A nanobody on a sheet edge: mutations at the interface with a DUF3024 protein

The surface this binder covers is a mixed one: exposed strands, rich in arginine, lysine and glutamate, lie beside loops that offer aromatic rings, glycines and a cysteine. It belongs to a bacterial DUF3024 domain-containing protein, and the binder is a nanobody, a single antibody domain that reaches its target mainly through three loops, CDR1, CDR2 and CDR3. The structures and the verdicts on binding below are all computed predictions; nothing here has been measured.

Target sequence: MIDNKDIISMAEVQIRSFVESKRPQDIEVRKKLDFGYSWDGQTALLFEIRPQWNNPAHILHIEFAKIKYIKSSKQWKLYWRRASGKWEAYEPIPSSDNLQELITEISHDGYGCFFG

Starting nanobody: QVQLQESGGGSVQAGGSLKLSCAASGRISKRYEMGWFRQAPGQDREFVATIMPYGSTDYADSVKGRFTISRDNAKNTGYLQMNSLKPEDTAVYYCAAIKGGFPSLLEGYGYWGQGTQVTVSS

Backbone model:
């Protein structure tokens, strides 16, 4: 049986790989819009990176997806960000025991909840 | 480019009702929610209600049960029915099309109308 430590140790590699696939190759394009993630060992936050429009020296992280591992159920939960600032469960697939399934859903973005 | 035009603001006594409309010109990405934010003097703009093109709604706790948001996609227009109005609802109401995740500094992000005054007298 794969335990939580094994699942968690593999997770960041999958998340990093996905985010790297979204980053523009051109360094000048990255200055206008880039992508990143944070990972604390349980929760990934995926975000756009862009300069603030009226203060370009200030770099913003605009979070658009949250992926959280629930150890008790060995499930990943997927959330998207509402205009209110709330994180809302992604109703088409709100959870999965397969992180890659959720990453694929984010990439496809069939309802425009992540990239639009 | 997208322009938003609000209408329906005005003055009303407490307990009264108003209906706001917001007409959008141009195409808005489905990632953007259409809705309203409001701003009272000396305060930051605060979220009121938004609706996705597919009908999913979100409301501030302070307006739940009193306000109803709706959208006519064919006319590219949103509506906010405001019932049981209270003096604390007094504010400039801005129609907006905005996506989630932007910081508390909403200026310069998404699309915004010029605002319509709502005044609720006791």
């Amino acid at each position: 049986m794969i335990d939580n430590k094994d699942i968690i140790s593999m997770a960041e590699v999958q998340i990093r790989s996905f985010v790297e696939s979204k980053r523009p190759q051109d360094i000048e394009v990255r200055k206008k819009l880039d992508f990143g993630y944070s990972w604390d060992g349980q929760t990934a936050l995926l975000f756009e990176i862009r300069p603030q429009w009226n203060n370009p020296a200030h770099i913003l992280h605009i979070e658009f997806a949250k992926i959280k591992y629930i150890k008790s159920s060995k499930q990943w939960k997927l959330y998207w960000r509402r205009a209110s600032g709330k994180w809302e469960a992604y109703e088409p697939i709100p959870s999965s025991d397969n992180l890659q399934e959720l990453i694929t859903e984010i990439s496809h973005d069939g309802y425009g909840c992540f990239f639009g | 480019q997208v322009q938003l035009q609000e209408s329906g603001g005005g003055s009303v006594q407490a307990g009264g009702s108003l209906k706001l409309s917001c007409a959008a010109s141009g195409r808005i990405s489905k990632r953007y929610e259409m809705g309203w934010f409001r701003q009272a003097p000396g305060q930051d703009r605060e979220f009121v209600a938004t609706i996705m093109p597919y009908g999913s709604t979100d409301y501030a706790d302070s307006v739940k049960g009193r306000f109803t948001i709706s959208r006519d996609n064919a006319k590219n227009t949103g509506y906010l029915q405001m019932n049981s109005l209270k003096p604390e609802d007094t504010a400039v109401y801005y129609c907006a099309a905005i996506k989630g995740g932007f910081p508390s500094l909403l200026e310069g992000y998404g699309y915004w109308g010029q605002g319509t005054q709502v005044t609720v007298s006791s």

Residues are numbered sequentially along each chain as shown. On the target, the strands contribute E48, R50, I62, W80, R82 and K86, among others, and the loops contribute W53, A83, S84 and the stretch from D109 to G116. In the starting model, the binder's E33 (CDR1) and D58 (CDR2) pair with the target's R82 and K86, K99 (CDR3) pairs with E48, and F102 and Y109 (CDR3) cover I62, W53 and L60. Each variant below is compared with the working design, the best one so far, and a mutation is kept only if the variant is predicted to bind better.

If the binder is given Y109→H, it will likely bind the target far worse. Y109 sits in CDR3, where its ring rests on the target's W53 and L60. With histidine there, the model no longer settles on a placement for the binder. Histidine is smaller and more polar than tyrosine, so it probably covers these two greasy residues less well.

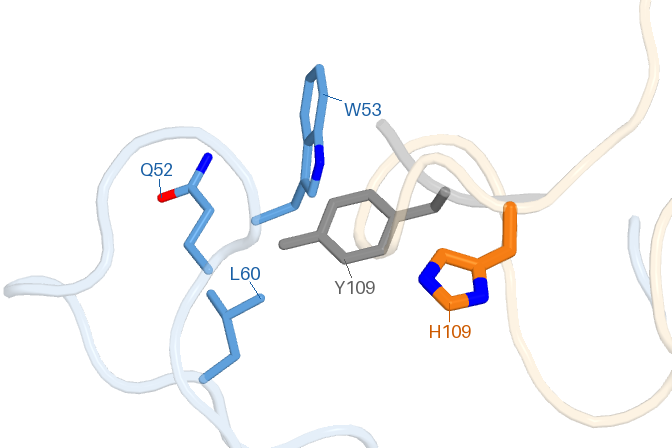
Y109→H in close-up, old side chain gray and new one orange, with the target's Q52, W53 and L60 in blue. In every panel, a dashed line is a polar contact in that particular model; only those that persist from model to model count as bonds in the text.

The predicted consequence of G100→P for complex formation with the target is a large loss. G100, in CDR3, lies close to the target's R81, R82 and A83 with little real contact. The variant yields no trustworthy arrangement of the two proteins. Proline is bulkier and stiffer than glycine, and this tight spot may have no room for either property.

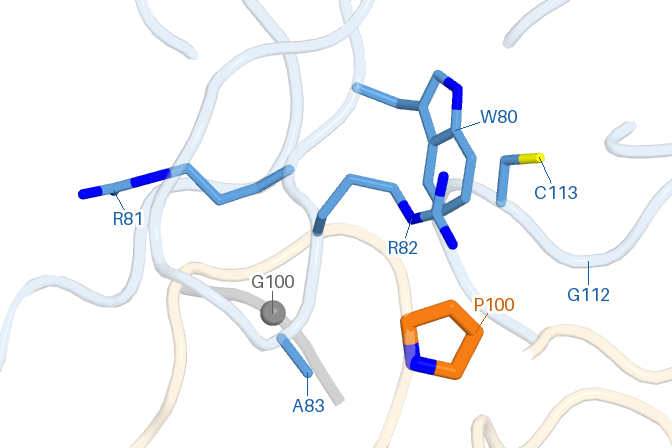
G100→P, laid onto the earlier design's pose, near the target's W80, R81, R82, A83, G112 and C113.

Against the target, the E107→Y variant is predicted to perform far worse than the working design. E107 is a CDR3 residue that lies against the target's W53. Tyrosine removes a negative charge and adds an aromatic ring, and the binding mode is lost in the model. A ring might have been expected to suit a tryptophan neighbor, so the contacts alone don't explain this result.

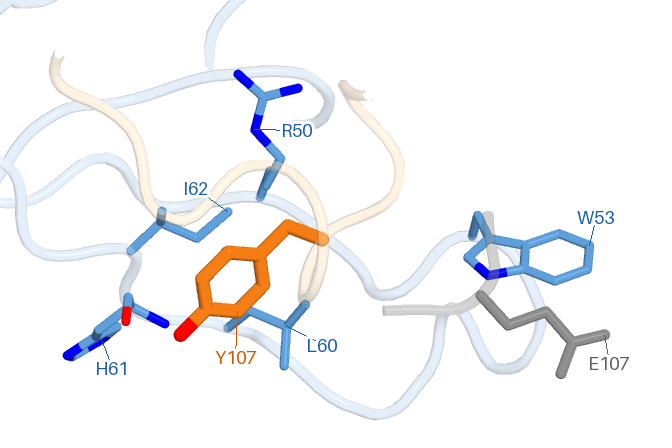
E107→Y, laid onto the earlier design's pose, with the target's R50, W53, L60, H61 and I62.

With D58→I, this binder is predicted to grip the target far worse. D58, in CDR2, forms a salt bridge with the target's K86 and a hydrogen bond with S84. Isoleucine can do neither, and the prediction offers no convincing complex. Putting an oily side chain beside a lysine, where an acid had been, is the likely cause.

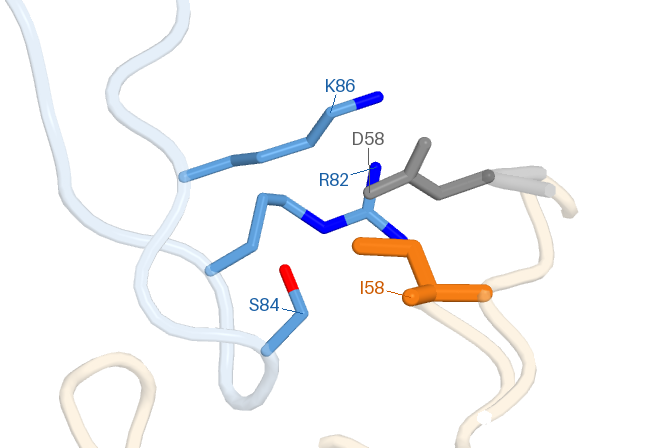
D58→I in close-up, with the target's R82, S84 and K86.

If the binder is given Y109→L, it will likely bind the target far worse. This is the CDR3 position that covers W53 and L60, now with a side chain that is greasy but not aromatic. Again the model finds no dependable pose. Leucine and histidine differ in polarity, but both are smaller than tyrosine, which suggests that the size of the side chain matters here.

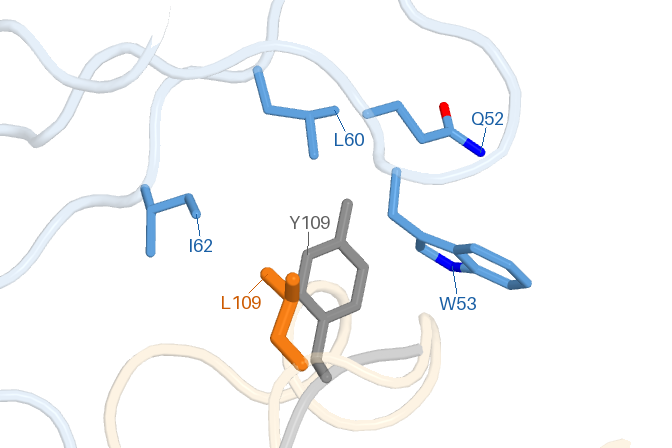
Y109→L, laid onto the earlier design's pose, beside the target's Q52, W53, L60 and I62.

The predicted consequence of E33→Q for complex formation with the target is a large loss. E33, in CDR1, forms a salt bridge with the target's R82, hydrogen-bonds to the backbone of A83 and lies against both residues. Glutamine has nearly the same size but no charge, and the predicted complex falls apart. The lost charge opposite R82 is the likeliest reason.

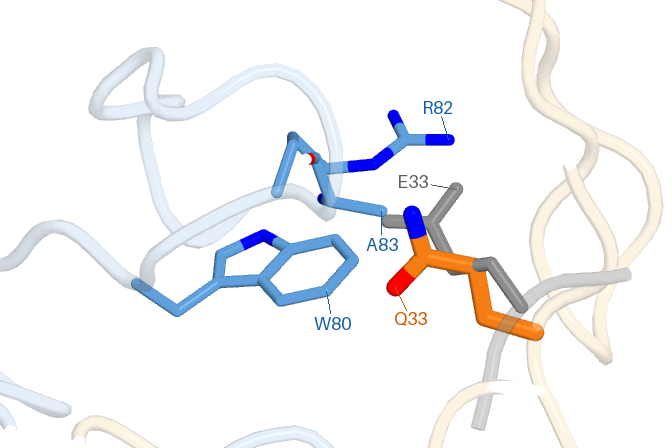
E33→Q, laid onto the earlier design's pose, with the target's W80, R82 and A83.

Against the target, the Y54→F variant is predicted to perform better than the working design. Y54, in CDR2, only grazes the target's Y111. The phenylalanine lies firmly against both Y111 and C113. The mutation removes just a hydroxyl, so a less polar ring probably suits this aromatic and sulfur-containing patch better. Y54→F is carried forward, and F54 is part of the working design from here on.

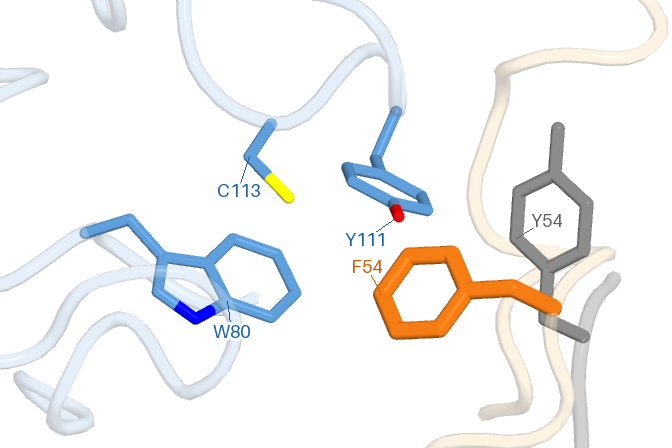
Y54→F in close-up, with the target's W80, Y111 and C113.

With D58→E, this binder is predicted to grip the target far worse. The negative charge stays, but the side chain is longer by one carbon. D58's bonds to the target's S84 and K86 are not replaced by any reliable new arrangement. Since charge alone doesn't rescue the position, the shorter reach of aspartate probably matters too.

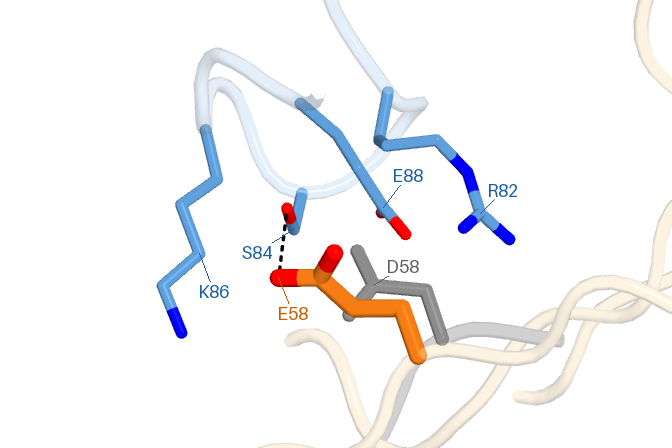
D58→E in close-up, with the target's R82, S84, K86 and E88.

If the binder is given I98→L, it will likely bind the target far worse. I98 sits at the start of CDR3 and rests on the target's A83. Leucine is equally greasy and the same size, differing only in where it branches, yet the model loses its confidence in the complex. One small contact with an alanine doesn't account for so large a drop.

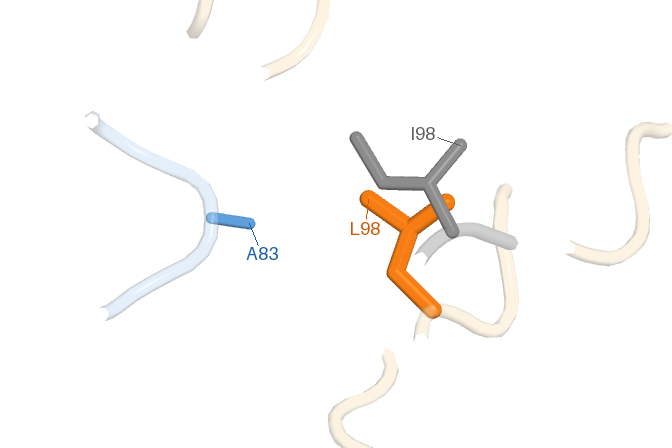
I98→L in close-up, with the target's A83.

The predicted consequence of G101→R for complex formation with the target is a large loss. G101, in CDR3, sits near the target's I62, R81 and R82 without engaging them closely. Arginine brings a long, positively charged side chain to a place that already holds two arginines, and no credible pose results. Crowding and repulsion between like charges are the probable causes.

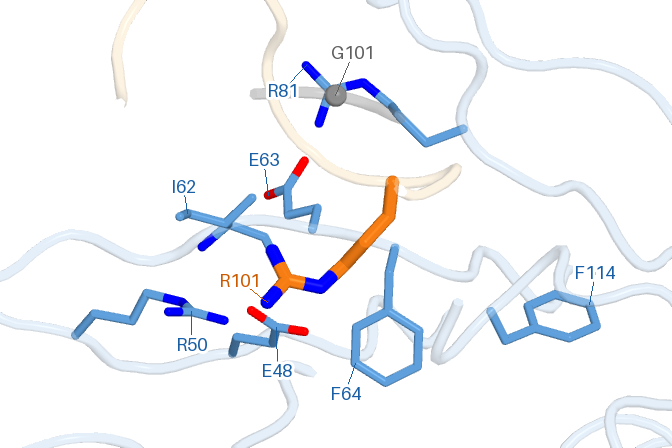
G101→R, laid onto the earlier design's pose, near the target's E48, R50, I62, E63, F64, R81 and F114.

Against the target, the F54→T variant is predicted to perform far worse than the working design. F54 lies against the target's Y111 and C113, and threonine keeps no lasting contact with either. Elsewhere, Y109 picks up packing against I62, which evidently doesn't compensate. Threonine is small and carries a hydroxyl, so it likely leaves this greasy patch uncovered.

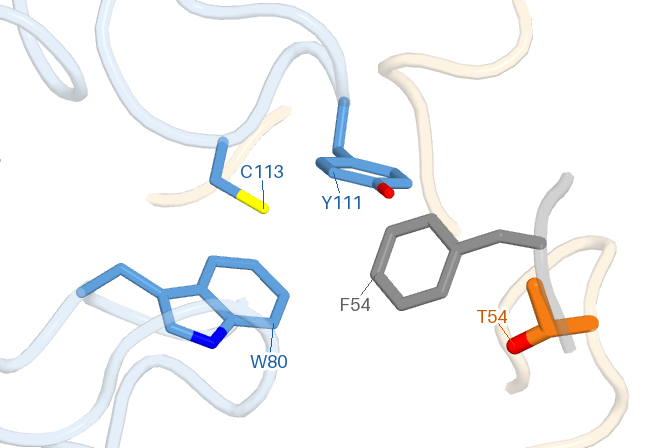
F54→T in close-up, with the target's W80, Y111 and C113.

With T57→Q, this binder is predicted to grip the target worse, though the drop is more moderate than a collapse. T57, in CDR2, lightly touches the target's R82 and E88. Glutamine touches only R82, while K99 gains a contact with G116. The longer side chain seems to fit less comfortably, but the contacts change too little to say more.

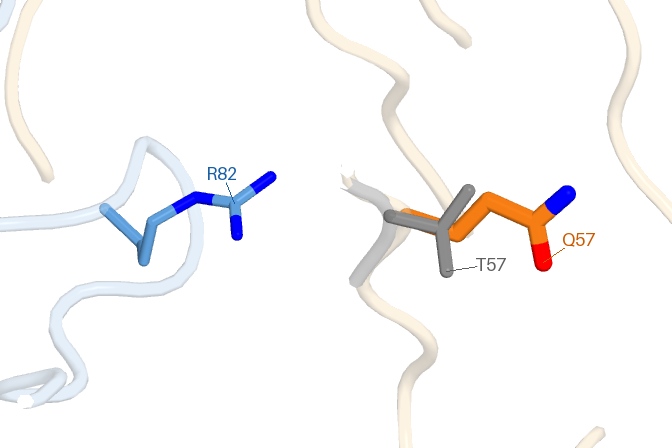
T57→Q in close-up, with the target's R82.

If the binder is given T57→S, it will likely bind the target no differently. Serine keeps threonine's hydroxyl and drops its methyl group. The light touch on the target's R82 remains, the one on E88 goes, and T50 now packs against A83. A small side chain with a hydroxyl appears to be enough here. With no gain predicted, threonine stays.

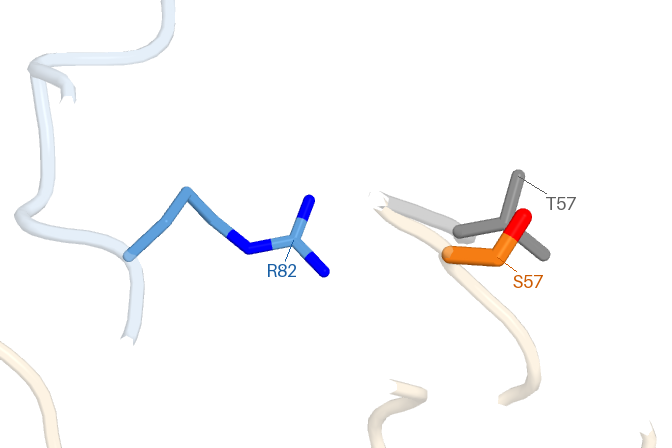
T57→S in close-up, with the target's R82.

The predicted consequence of G100→I for complex formation with the target is a large loss. At this CDR3 glycine, beside the target's R81, R82 and A83, isoleucine adds a bulky greasy side chain, and the model can't place the binder with any assurance. Proline and isoleucine share little except being larger than glycine, so lack of space is the simplest reading.

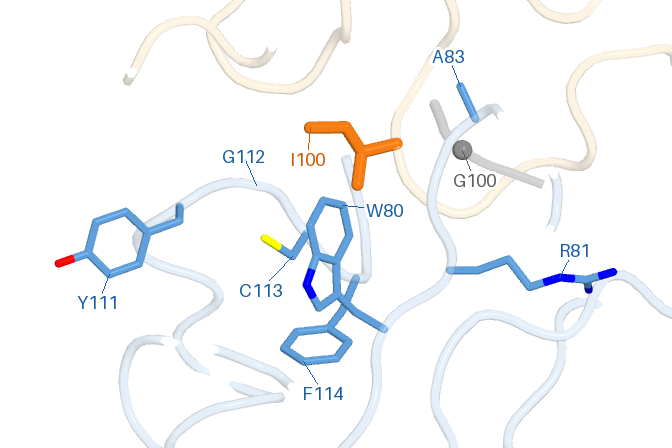
G100→I in close-up, with the target's W80, R81, A83, Y111, G112, C113 and F114.

Against the target, the S56→H variant is predicted to perform on par with the working design. S56, in CDR2, bonds to the target's R82 through its backbone and makes further hydrogen bonds with R82 and E88. Histidine keeps only the backbone bond, while E107's backbone gains one to W53. The side chain's bonds may therefore be worth little, or the new bond may offset them. Serine stays.

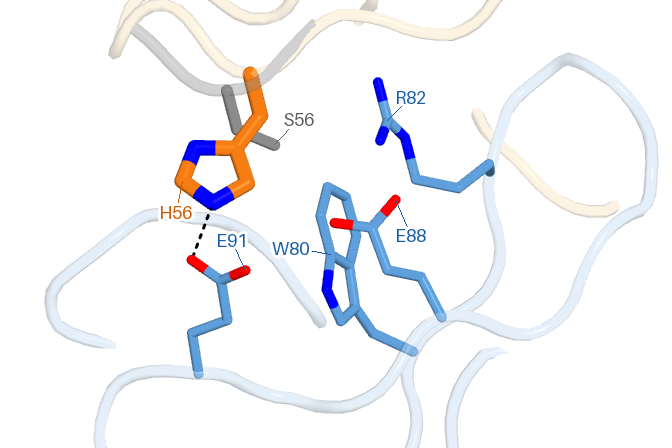
S56→H in close-up, with the target's W80, R82, E88 and E91.

With D58→H, this binder is predicted to grip the target far worse. The salt bridge to the target's K86 and the hydrogen bond to S84 disappear, along with any clear binding mode. Histidine is larger than aspartate and lacks its firm negative charge, so it is probably a poor partner for a lysine.

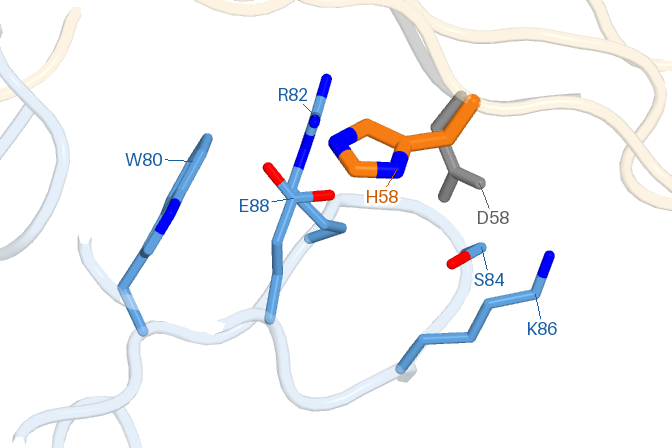
D58→H, laid onto the earlier design's pose, with the target's W80, R82, S84, K86 and E88.

If the binder is given S29→D, it will likely bind the target no differently. S29, in CDR1, sits at the rim and just reaches the target's G116. Aspartate loses that touch, and E33 no longer packs against R82. The added charge finds no partner on the target, which fits the flat result. Serine stays.

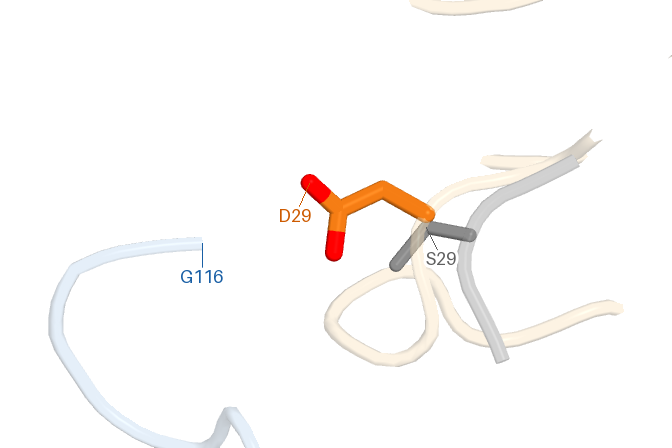
S29→D in close-up, with the target's G116.

The predicted consequence of S29→P for complex formation with the target is a gain. The proline itself holds on to nothing on the target. Its neighbor R31 does more: it forms a salt bridge with E48 and hydrogen-bonds to the backbone of F115, though it also comes near the like-charged R50. I98 loses its packing on A83. Proline stiffens the chain, which may help R31 into place. S29→P is carried forward alongside F54.

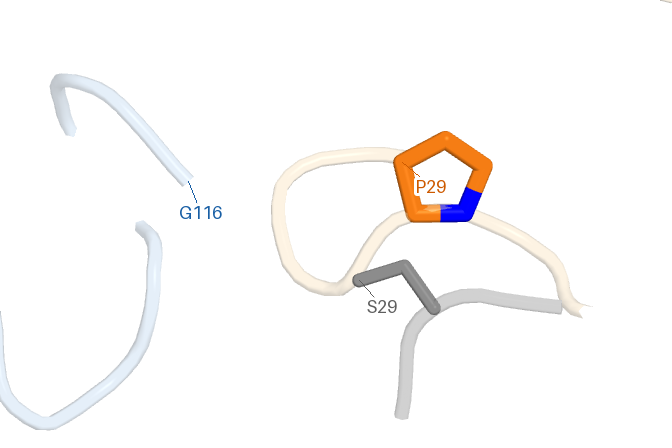
S29→P in close-up, with the target's G116.

Against the target, the F102→R variant is predicted to perform on par with the working design. F102, in CDR3, packs against the target's R50 and I62. Arginine instead pairs with E48, lies against E48 and F64, and bonds to the backbone of F114. The whole pose shifts: R31 turns to D109 and G112, and K30 loses its contacts with G110, Y111 and G112. New charge pairing seems to offset the lost greasy contact. Phenylalanine stays.

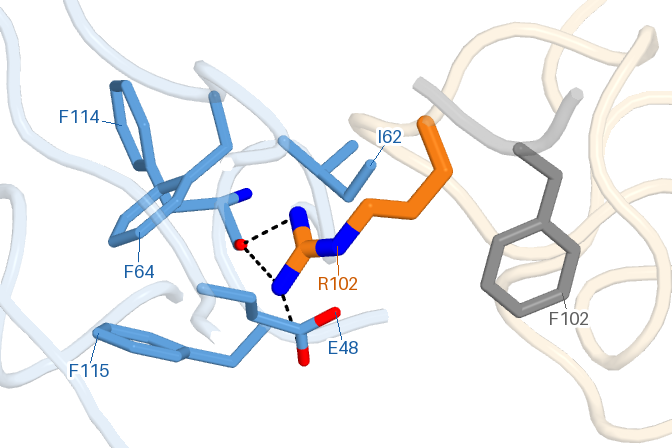
F102→R, with the old binder laid onto the new pose, near the target's E48, I62, F64, F114 and F115.

The best design overall is therefore the starting nanobody with two mutations, Y54→F and S29→P. It is predicted to bind far better than the start, and its modelled interface is a confident one.

Final nanobody: QVQLQESGGGSVQAGGSLKLSCAASGRIPKRYEMGWFRQAPGQDREFVATIMPFGSTDYADSVKGRFTISRDNAKNTGYLQMNSLKPEDTAVYYCAAIKGGFPSLLEGYGYWGQGTQVTVSS

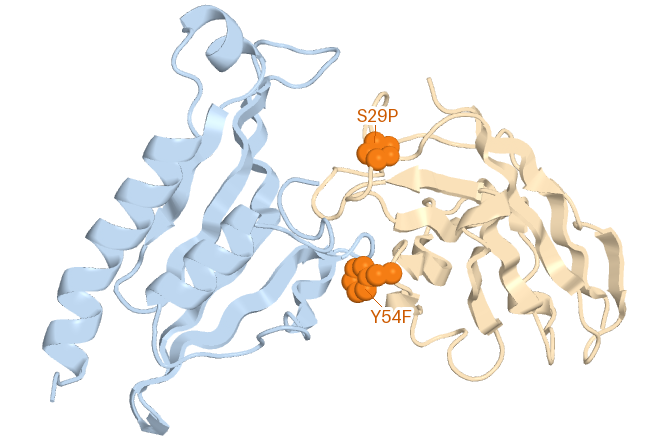
The whole final complex, target pale blue and binder pale orange, with the side chains that differ from the start as orange spheres.

What does this target want from a binder? The predictions favor acids opposite its basic strand residues. At position 33 that means glutamate facing R82, since the uncharged glutamine fails. At position 58 it means aspartate facing K86 and S84, since isoleucine, histidine and even glutamate all fail. They favor a large aromatic at 109 over W53 and L60, with tyrosine the only one of three residues tried that holds, and a plain phenyl ring at 54 against Y111 and C113, where tyrosine does less well and threonine much worse.

They also favor glycine at 100 and 101, where every larger side chain tried is costly. Position 57 seems to want something small, and 56 tolerates change as long as its backbone bond to R82 survives. Position 102 accepts either a greasy ring or an arginine that can reach E48. At 29, proline helps without touching the target, perhaps through R31. Glutamate at 107 and isoleucine at 98 are best left alone, though the contacts don't show why. Above all, the predictions advise against removing an acid that faces R82 or K86, and against crowding the glycines beside R81 and R82.